# Substitutions in an antibody Fv designed against a bacterial peroxiredoxin

The target is a bacterial thioredoxin-dependent peroxiredoxin.

Target sequence: MTSLSVGDKAPHFVLPSNDEQEISLLALGGSKIVLYFYPKDDTSGCTAEAINFSSLKADFDEESTILIGISPDSIASHKKFHQKHNLSITLLADESKEVLKSYDVWKEKSMFGKKYMGVVRTTFLIDEKGIIAQIWKPVTLKNHAQSVLKMVKSLKQ

Starting Fv, with heavy chain (HC) and light chain (LC) each numbered sequentially: VH: EVQLVESGGGLVQPGRSLRLSCAASGFTFSNDYMHWVRQAPGKGLEWVSGITDDGSYKGYADSVKGRFTISRDNAKNSLYLQMNSLRAEDTALYYCAKTSASGGGPPLGLVVWGQGTMVTVSS VL: DIQMTQSPSSVSASVGDRVTITCRATQGPLALVAWYQQKPGKAPKLLIYANRRLQSGVPSRFSGSGSGTDFTLTISSLQPEDFATYYCQQQGYLPLTFGGGTKVEIK

Predicted structure:
Amino acid sequence: MTSLSVGDKAPHFVLPSNDEQEISLLALGGSKIVLYFYPKDDTSGCTAEAINFSSLKADFDEESTILIGISPDSIASHKKFHQKHNLSITLLADESKEVLKSYDVWKEKSMFGKKYMGVVRTTFLIDEKGIIAQIWKPVTLKNHAQSVLKMVKSLKQ
Amino acid sequence: EVQLVESGGGLVQPGRSLRLSCAASGFTFSNDYMHWVRQAPGKGLEWVSGITDDGSYKGYADSVKGRFTISRDNAKNSLYLQMNSLRAEDTALYYCAKTSASGGGPPLGLVVWGQGTMVTVSS
Amino acid sequence: DIQMTQSPSSVSASVGDRVTITCRATQGPLALVAWYQQKPGKAPKLLIYANRRLQSGVPSRFSGSGSGTDFTLTISSLQPEDFATYYCQQQGYLPLTFGGGTKVEIK
């Protein structure tokens, strides 16, 4: 059972960024937000996702849409990851995993004989009123950033 | 017509308390984030506090944190600012403002402002 | 906290002049900037949001530009009703912060 569906109000959050600033939905109110959750900095899939979103940042800006990535990594990890790949998007550190849990993306995973907790790669599109307009869960990485942009463009005023 | 009307300002001595109110009309108040912004006489604008549509999160400027409390009553279409331990530097015109999400307006920005209510803190 | 450094603090201009006002944020990539006009005794009025988007009902002689840390409001041909004080505001980082203001005065 997921706790979030299209039409639900996005859970509020306050998290530190790679720029060491506090980011909250209160400050971002009135904009569209692409909020994507990923497992870990500087792994091949997560790196490809971040680079792809960064490459489209100007197009998202044209649509008055803010791009934010969230993982359980530290601020220090996010700063290193951001600098290493010359990323242009904002990365939020959720070390406590409380925001991951409120968005229902912190899940038990298993491999043969082994269980662990991790992030289900998920993207939310949040509209200007703070309402979830689209969910990609789980994310298939191929063309994901472009598919999100296409959905943002299809949302008319 | 969308309106915000502030009240509750006045002259008070340092260390005392005051409660400001903002009455909202012409829109669905419970859907919007609300803010207080103040302006000292002859000075610029300073954000004071903000509150989410359901009141679940509240933000404050460092200068007022611990002394001021923002709240809302969505059943009464009202926003409040409880101001305790007032100081001379809190003297300002206090505006109530909202972000534009309702009515189809574009994102970001404080699109609707009240007329302000004056708070003077003087011994 | 993100500080917004606005310049100039004032400008004297004539009707028809092009006026440019700048704001610089101490840090950037999430800072979206709004611009407000305020006339004496009145509440601020939103002109520009999300760096360059024109608020409904605002004349097209107003434009916004910039990204990252550097932002500009331009009035292409100043009109008599444009003599006012202008403020930038970043939104994206708490606390929300305003620039110090630019007073546009008649020469």

All structures and binding effects are computed predictions, not experimental measurements.

## 1. HC Tyr33Ser; LC Arg52Asn, Arg53Asn

This mutant is a poorer predicted binder than the starting design, which remains the incumbent. It gives up an aromatic ring and positive charge for small polar groups, but neither design docks reliably, so contacts cannot explain the loss.

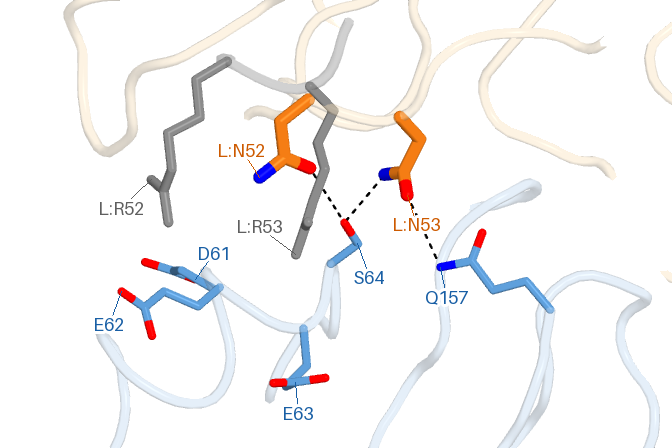
LC Arg52Asn and Arg53Asn near target Asp61 to Ser64, with old side chains gray, new ones orange and target residues blue. Dashes in these pictures mark polar contacts in a single prediction; the description keeps to bonds found in a majority of the models.

## 2. HC Tyr33Val, Leu108Gln; LC Tyr93Leu

The predicted effect is negative, and the starting design stays. Placement on the target is again uncertain. Both mutants so far remove HC Tyr33, but neither isolates its contribution.

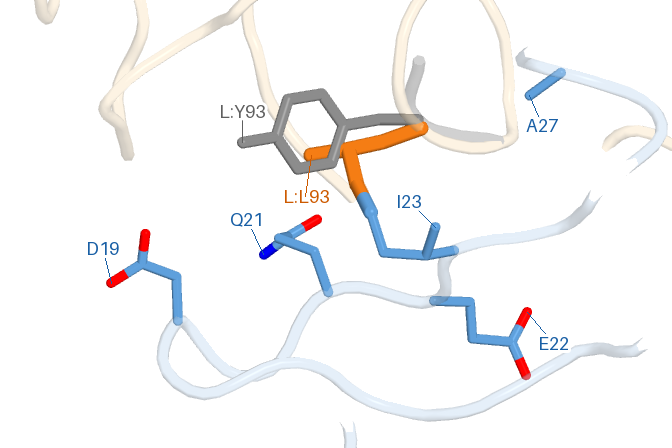
LC Tyr93Leu near target Asp19, Gln21 and Ile23.

## 3. HC Thr52Leu; LC Arg52His, Gln91Tyr

This mutant is superior by the score and becomes the incumbent. A well-defined complex now emerges. HC Leu52 rests against target His12 and Leu26, a patch that plausibly prefers leucine to the smaller, polar threonine. LC His52 hydrogen-bonds to target Ser64, while LC Tyr91 lies along target Ala27, Leu28 and Gly29 and hydrogen-bonds to the Gly29 backbone. Any of these substitutions could contribute.

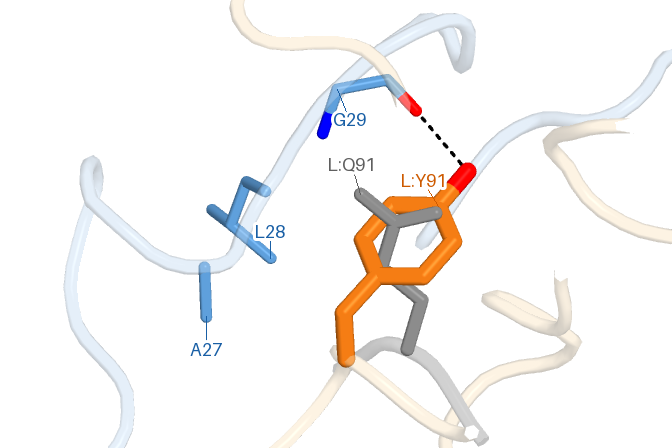
LC Gln91Tyr beside target Ala27, Leu28 and Gly29.

## 4. HC Leu108Pro, Val111Asp; LC Pro29Arg

The result is a far poorer predicted binder, and it is discarded. In the incumbent, HC Leu108 only grazes target Gly29 and Gly30, and the other two positions make no persistent contact. Such sparse contacts do not explain why the mutant no longer docks reliably.

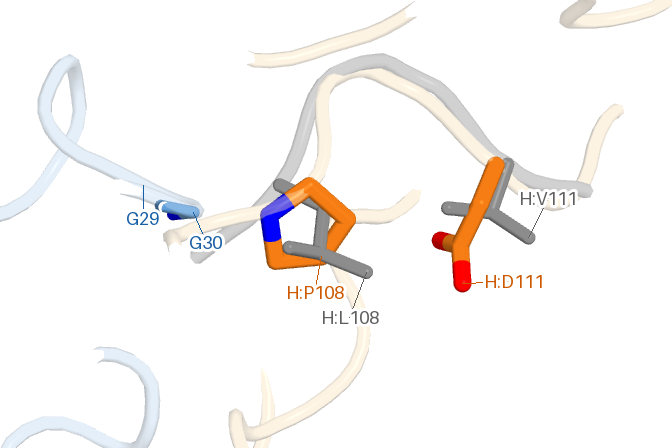
HC Leu108Pro and Val111Asp overlaid on the incumbent's pose, near target Gly29 and Gly30.

## 5. HC Gly105Arg, Leu108Pro; LC Gln55His

The predicted effect is strongly positive, and all three substitutions are kept. Where HC Gly105 merely brushes target Lys129, arginine reaches target Glu128 and Gln157 and forms a salt bridge with the glutamate. HC Pro108 settles against target Gly30, while LC position 55 stays out of contact.

Elsewhere, HC Tyr33 meets target Gly29 and LC Gln27 hydrogen-bonds to target Asp19 and Gln21, although HC Pro107 loses its hold on target Leu28 and Gly29. Charge pairing and a reshaped CDR-H3 loop may underlie the gain. HC Leu108Pro also occurs in mutant 4, so a losing combination does not condemn each member.

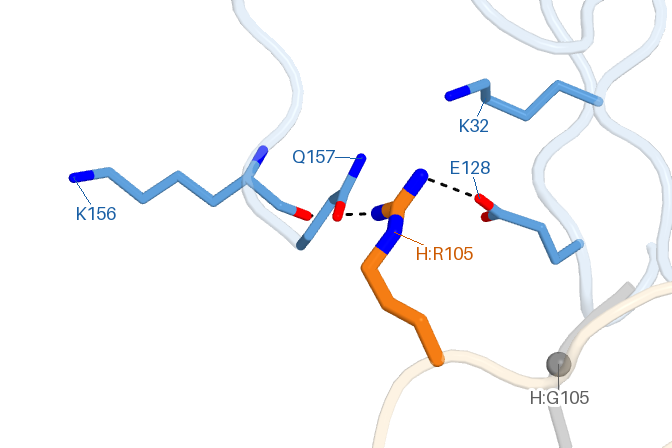
HC Gly105Arg near target Lys32, Glu128, Lys156 and Gln157, with the old binder overlaid on the new pose.

## 6. HC Pro107Val

This substitution gives a better predicted binder and is carried forward. Locally little changes: proline skims target Gly30, and valine skims Gly29 and Gly30. However, LC Ile2, Pro29 and Leu30 gain packing against target Gln21, Asp19 and Ile23, respectively, while LC Gln27 loses its hydrogen bond to Gln21. Relaxing the loop backbone may let the light chain seat more closely.

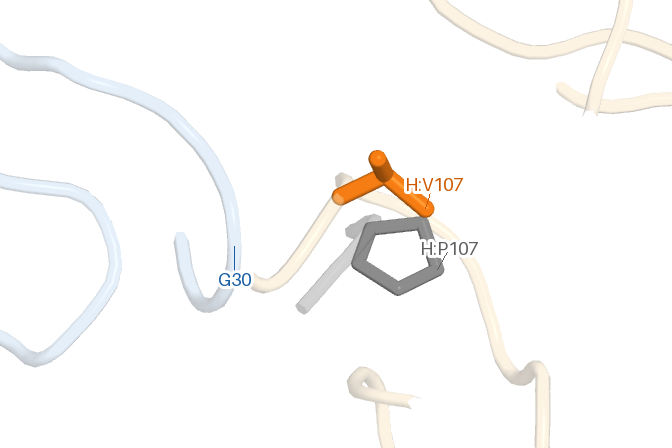
HC Pro107Val beside target Gly30.

## 7. LC Tyr49Leu

The mutant is inferior by the score and is dropped. This framework tyrosine has only marginal contact with target Ser64, and leucine has none that persists. LC Arg53 also loses its hydrogen bond to the target Glu62 backbone, suggesting that the ring helps position the neighboring loop.

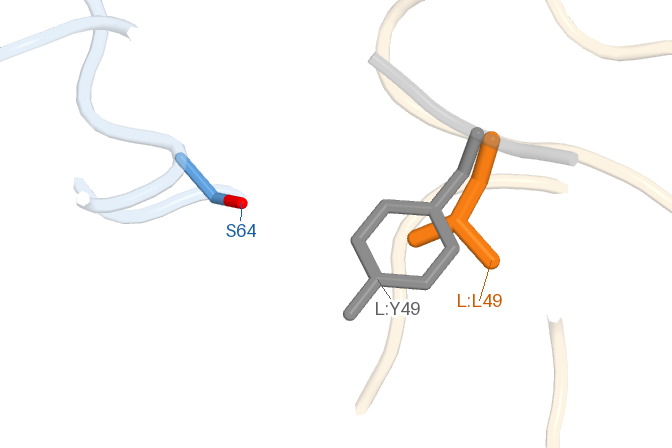
LC Tyr49Leu beside target Ser64.

## 8. HC Val107Thr; LC Pro29Leu, His52Arg, Tyr91His

The predicted effect is about neutral, so the incumbent stands. LC Arg52 turns a glancing contact with target Glu62 into a salt bridge, and LC Gln27 regains its bond to target Gln21. Against this, the salt bridge from HC Arg105 to target Glu128 disappears, as does the packing of HC Pro106, LC position 29 and LC Leu30 against target Lys129, Asp19 and Ile23, respectively. HC 107 and LC 91 touch the target only lightly in both designs. Gains and losses appear to cancel.

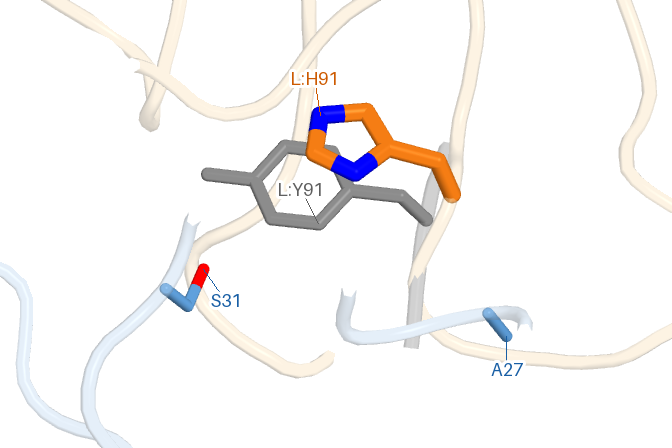
LC Tyr91His near target Ala27 and Ser31.

## 9. HC Ser56Thr, Gly59Arg, Pro108Thr; LC Tyr49Ile

This mutant is far inferior by the score and is not kept. It has no dependable binding geometry. In the incumbent, HC Pro108 sits against target Gly30, while the other three residues make only faint contact. Removing that proline or, given mutant 7, LC Tyr49 is a plausible cause.

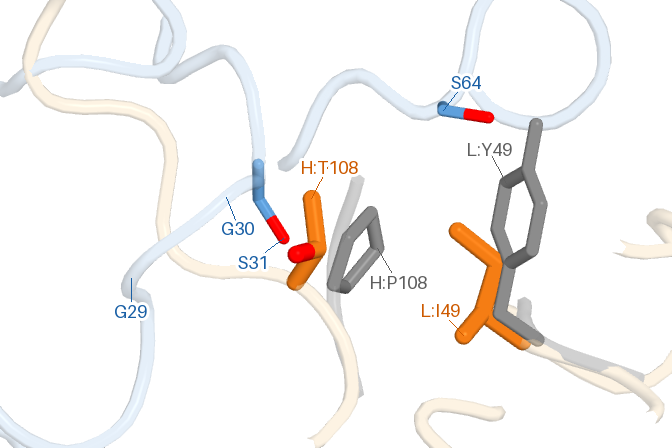
HC Pro108Thr and LC Tyr49Ile overlaid on the incumbent's pose, near target Gly29, Gly30, Ser31 and Ser64.

## 10. HC Gly50Ile, Arg105Asp; LC Leu32Tyr

A strongly negative predicted effect leaves the incumbent in place. HC Arg105 pairs with target Glu128 and hydrogen-bonds to the backbone of target Leu155 and Lys156; aspartate is shorter and could repel the glutamate. Added bulk at HC 50, beside target Leu26, and LC 32, against target Ile66, might also crowd the interface. These are inferences, as the mutant cannot be placed reliably.

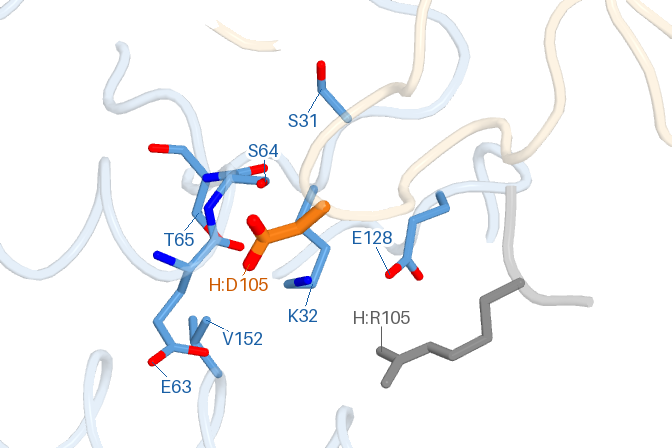
HC Arg105Asp overlaid on the incumbent's pose, with target residues including Lys32, Glu63 and Glu128.

## 11. HC Ser30Gly, Asp53Ile, Tyr57Arg; LC Tyr93Leu

This is a much poorer predicted binder and is set aside. In the incumbent, HC Asp53 forms a salt bridge with target Lys9, which HC Ser30 grazes. HC Tyr57 covers target His12, Val14 and Leu26, and LC Tyr93 lies against target Gln21 and Ile23 while hydrogen-bonding to Asp19. The mutant's docking is uncertain, perhaps because it removes both rings and brings a charge to a largely nonpolar patch.

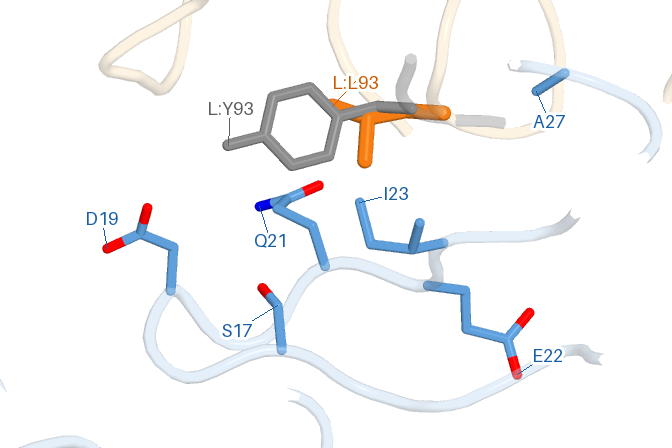
LC Tyr93Leu near target Ser17, Asp19, Gln21 and Ile23.

## 12. HC Tyr33Phe

The mutant is roughly equivalent by the score, and tyrosine is retained. Phenylalanine keeps the packing against target Leu26 and Gly29 and adds Leu25, while LC Pro29 loses its packing with target Asp19. The hydroxyl seems dispensable here.

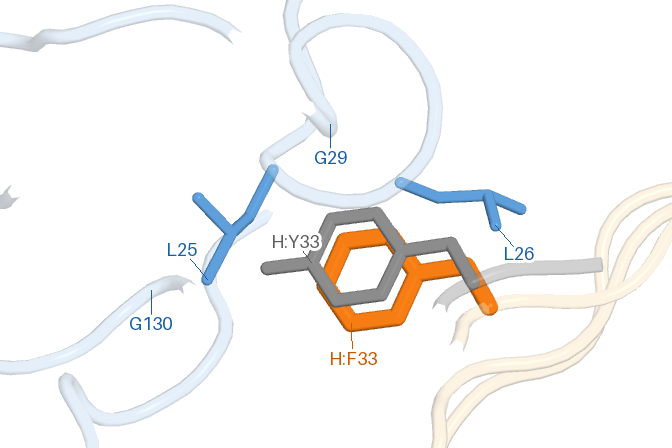
HC Tyr33Phe near target Leu25, Leu26, Gly29 and Gly130.

## 13. HC Pro108Ile

The predicted effect is large and negative, so proline stays. Both residues lie against target Gly30, but isoleucine costs the contacts that LC Ile2, Pro29 and Leu30 gain in mutant 6. Proline's value therefore probably lies in constraining the loop in a way that also positions the light chain.

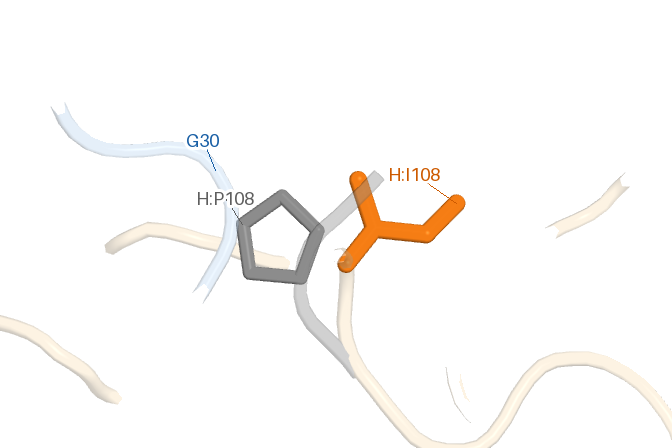
HC Pro108Ile beside target Gly30, with the old binder overlaid on the new pose.

## 14. HC Gly59Arg

This mutant is a comparable predicted binder and is not adopted. Glycine scarcely reaches target Leu26, whereas arginine forms a salt bridge with target Glu22. The cost of desolvating and ordering the long side chain may offset that pairing. The substitution alone is thus unlikely to explain mutant 9.

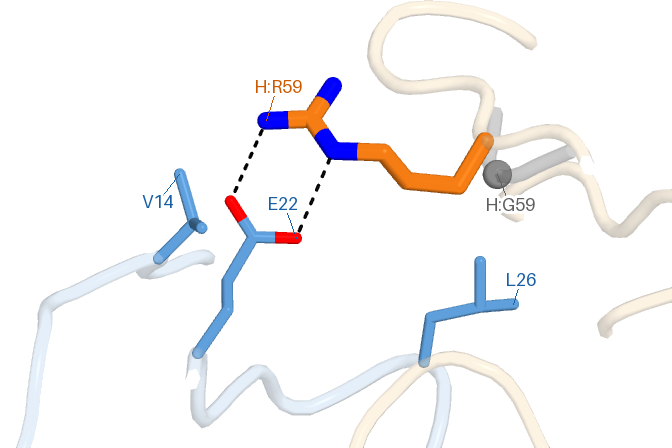
HC Gly59Arg near target Val14, Glu22 and Leu26.

## 15. HC Asp53His, Tyr57Phe, Gly104Pro; LC Pro29Arg

The mutant is superior by the score and replaces the incumbent. HC His53 trades the salt bridge with target Lys9 for packing against it and a hydrogen bond to the target Lys129 backbone. HC Phe57 preserves the aromatic cover of target His12, Val14 and Leu26. LC Arg29 replaces packing against target Asp19 with a hydrogen bond from its own backbone. HC Pro104, like the glycine, makes no lasting contact, but it may stiffen the loop.

Target Lys129 also gains a salt bridge with HC Asp32 and packing from HC Tyr33, and HC Asp54 meets target Lys9, while LC Leu94 loses packing against target Leu26 and Ala27. Closer engagement of these lysines may explain the gain, though no substitution is isolated.

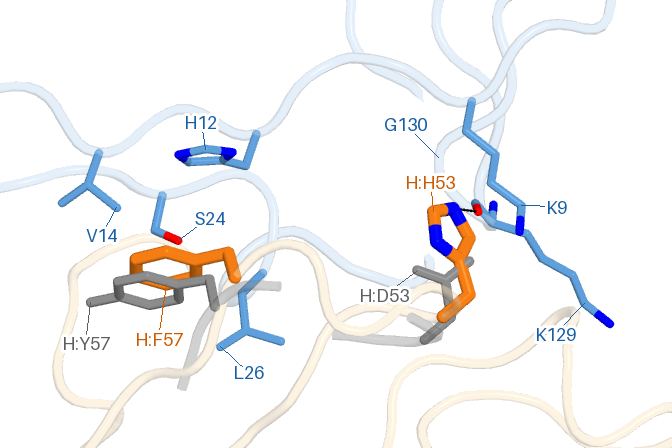
HC Tyr57Phe and Asp53His near target Lys9, His12, Val14, Leu26 and Lys129.

## Final design and target preferences

Mutant 15 is the best overall, a far better predicted binder than the start, with a confidently modelled interface. It combines the substitutions of mutants 3, 5, 6 and 15.

Final sequence: VH: EVQLVESGGGLVQPGRSLRLSCAASGFTFSNDYMHWVRQAPGKGLEWVSGILHDGSFKGYADSVKGRFTISRDNAKNSLYLQMNSLRAEDTALYYCAKTSASGPRPVPGLVVWGQGTMVTVSS VL: DIQMTQSPSSVSASVGDRVTITCRATQGRLALVAWYQQKPGKAPKLLIYANHRLHSGVPSRFSGSGSGTDFTLTISSLQPEDFATYYCQQYGYLPLTFGGGTKVEIK

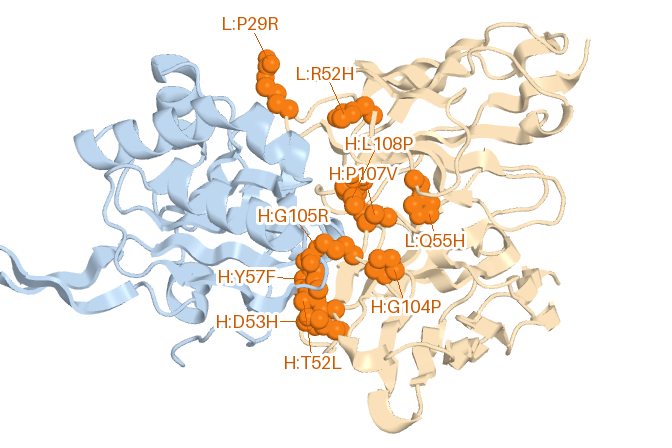
The final complex, with the target pale blue, the binder pale orange and side chains that differ from the start as orange spheres.

The predictions favor nonpolar and aromatic side chains over target His12, Val14, Leu25 and Leu26, supplied by HC Leu52 and by tyrosine or phenylalanine at HC 33 and 57. Complementary charges flank this patch: HC Arg105 meets target Glu128, HC Asp32 meets target Lys129, and LC Arg53 meets target Glu62. LC Gly92, Tyr93 and Leu94 follow the target between Asp19 and Ala27 with packing and hydrogen bonds, including backbone pairing.

Single substitutions give the firmest evidence, favoring valine at HC 107, proline at HC 108 and tyrosine at LC 49, apparently for their effects on loop position. Combined substitutions argue, less certainly, against an acid at HC 105, extra bulk at HC 50 and LC 32, and loss of the rings at HC 57 and LC 93. An added salt bridge does not by itself ensure better predicted binding, so the predictions favor preserving packing and loop shape first.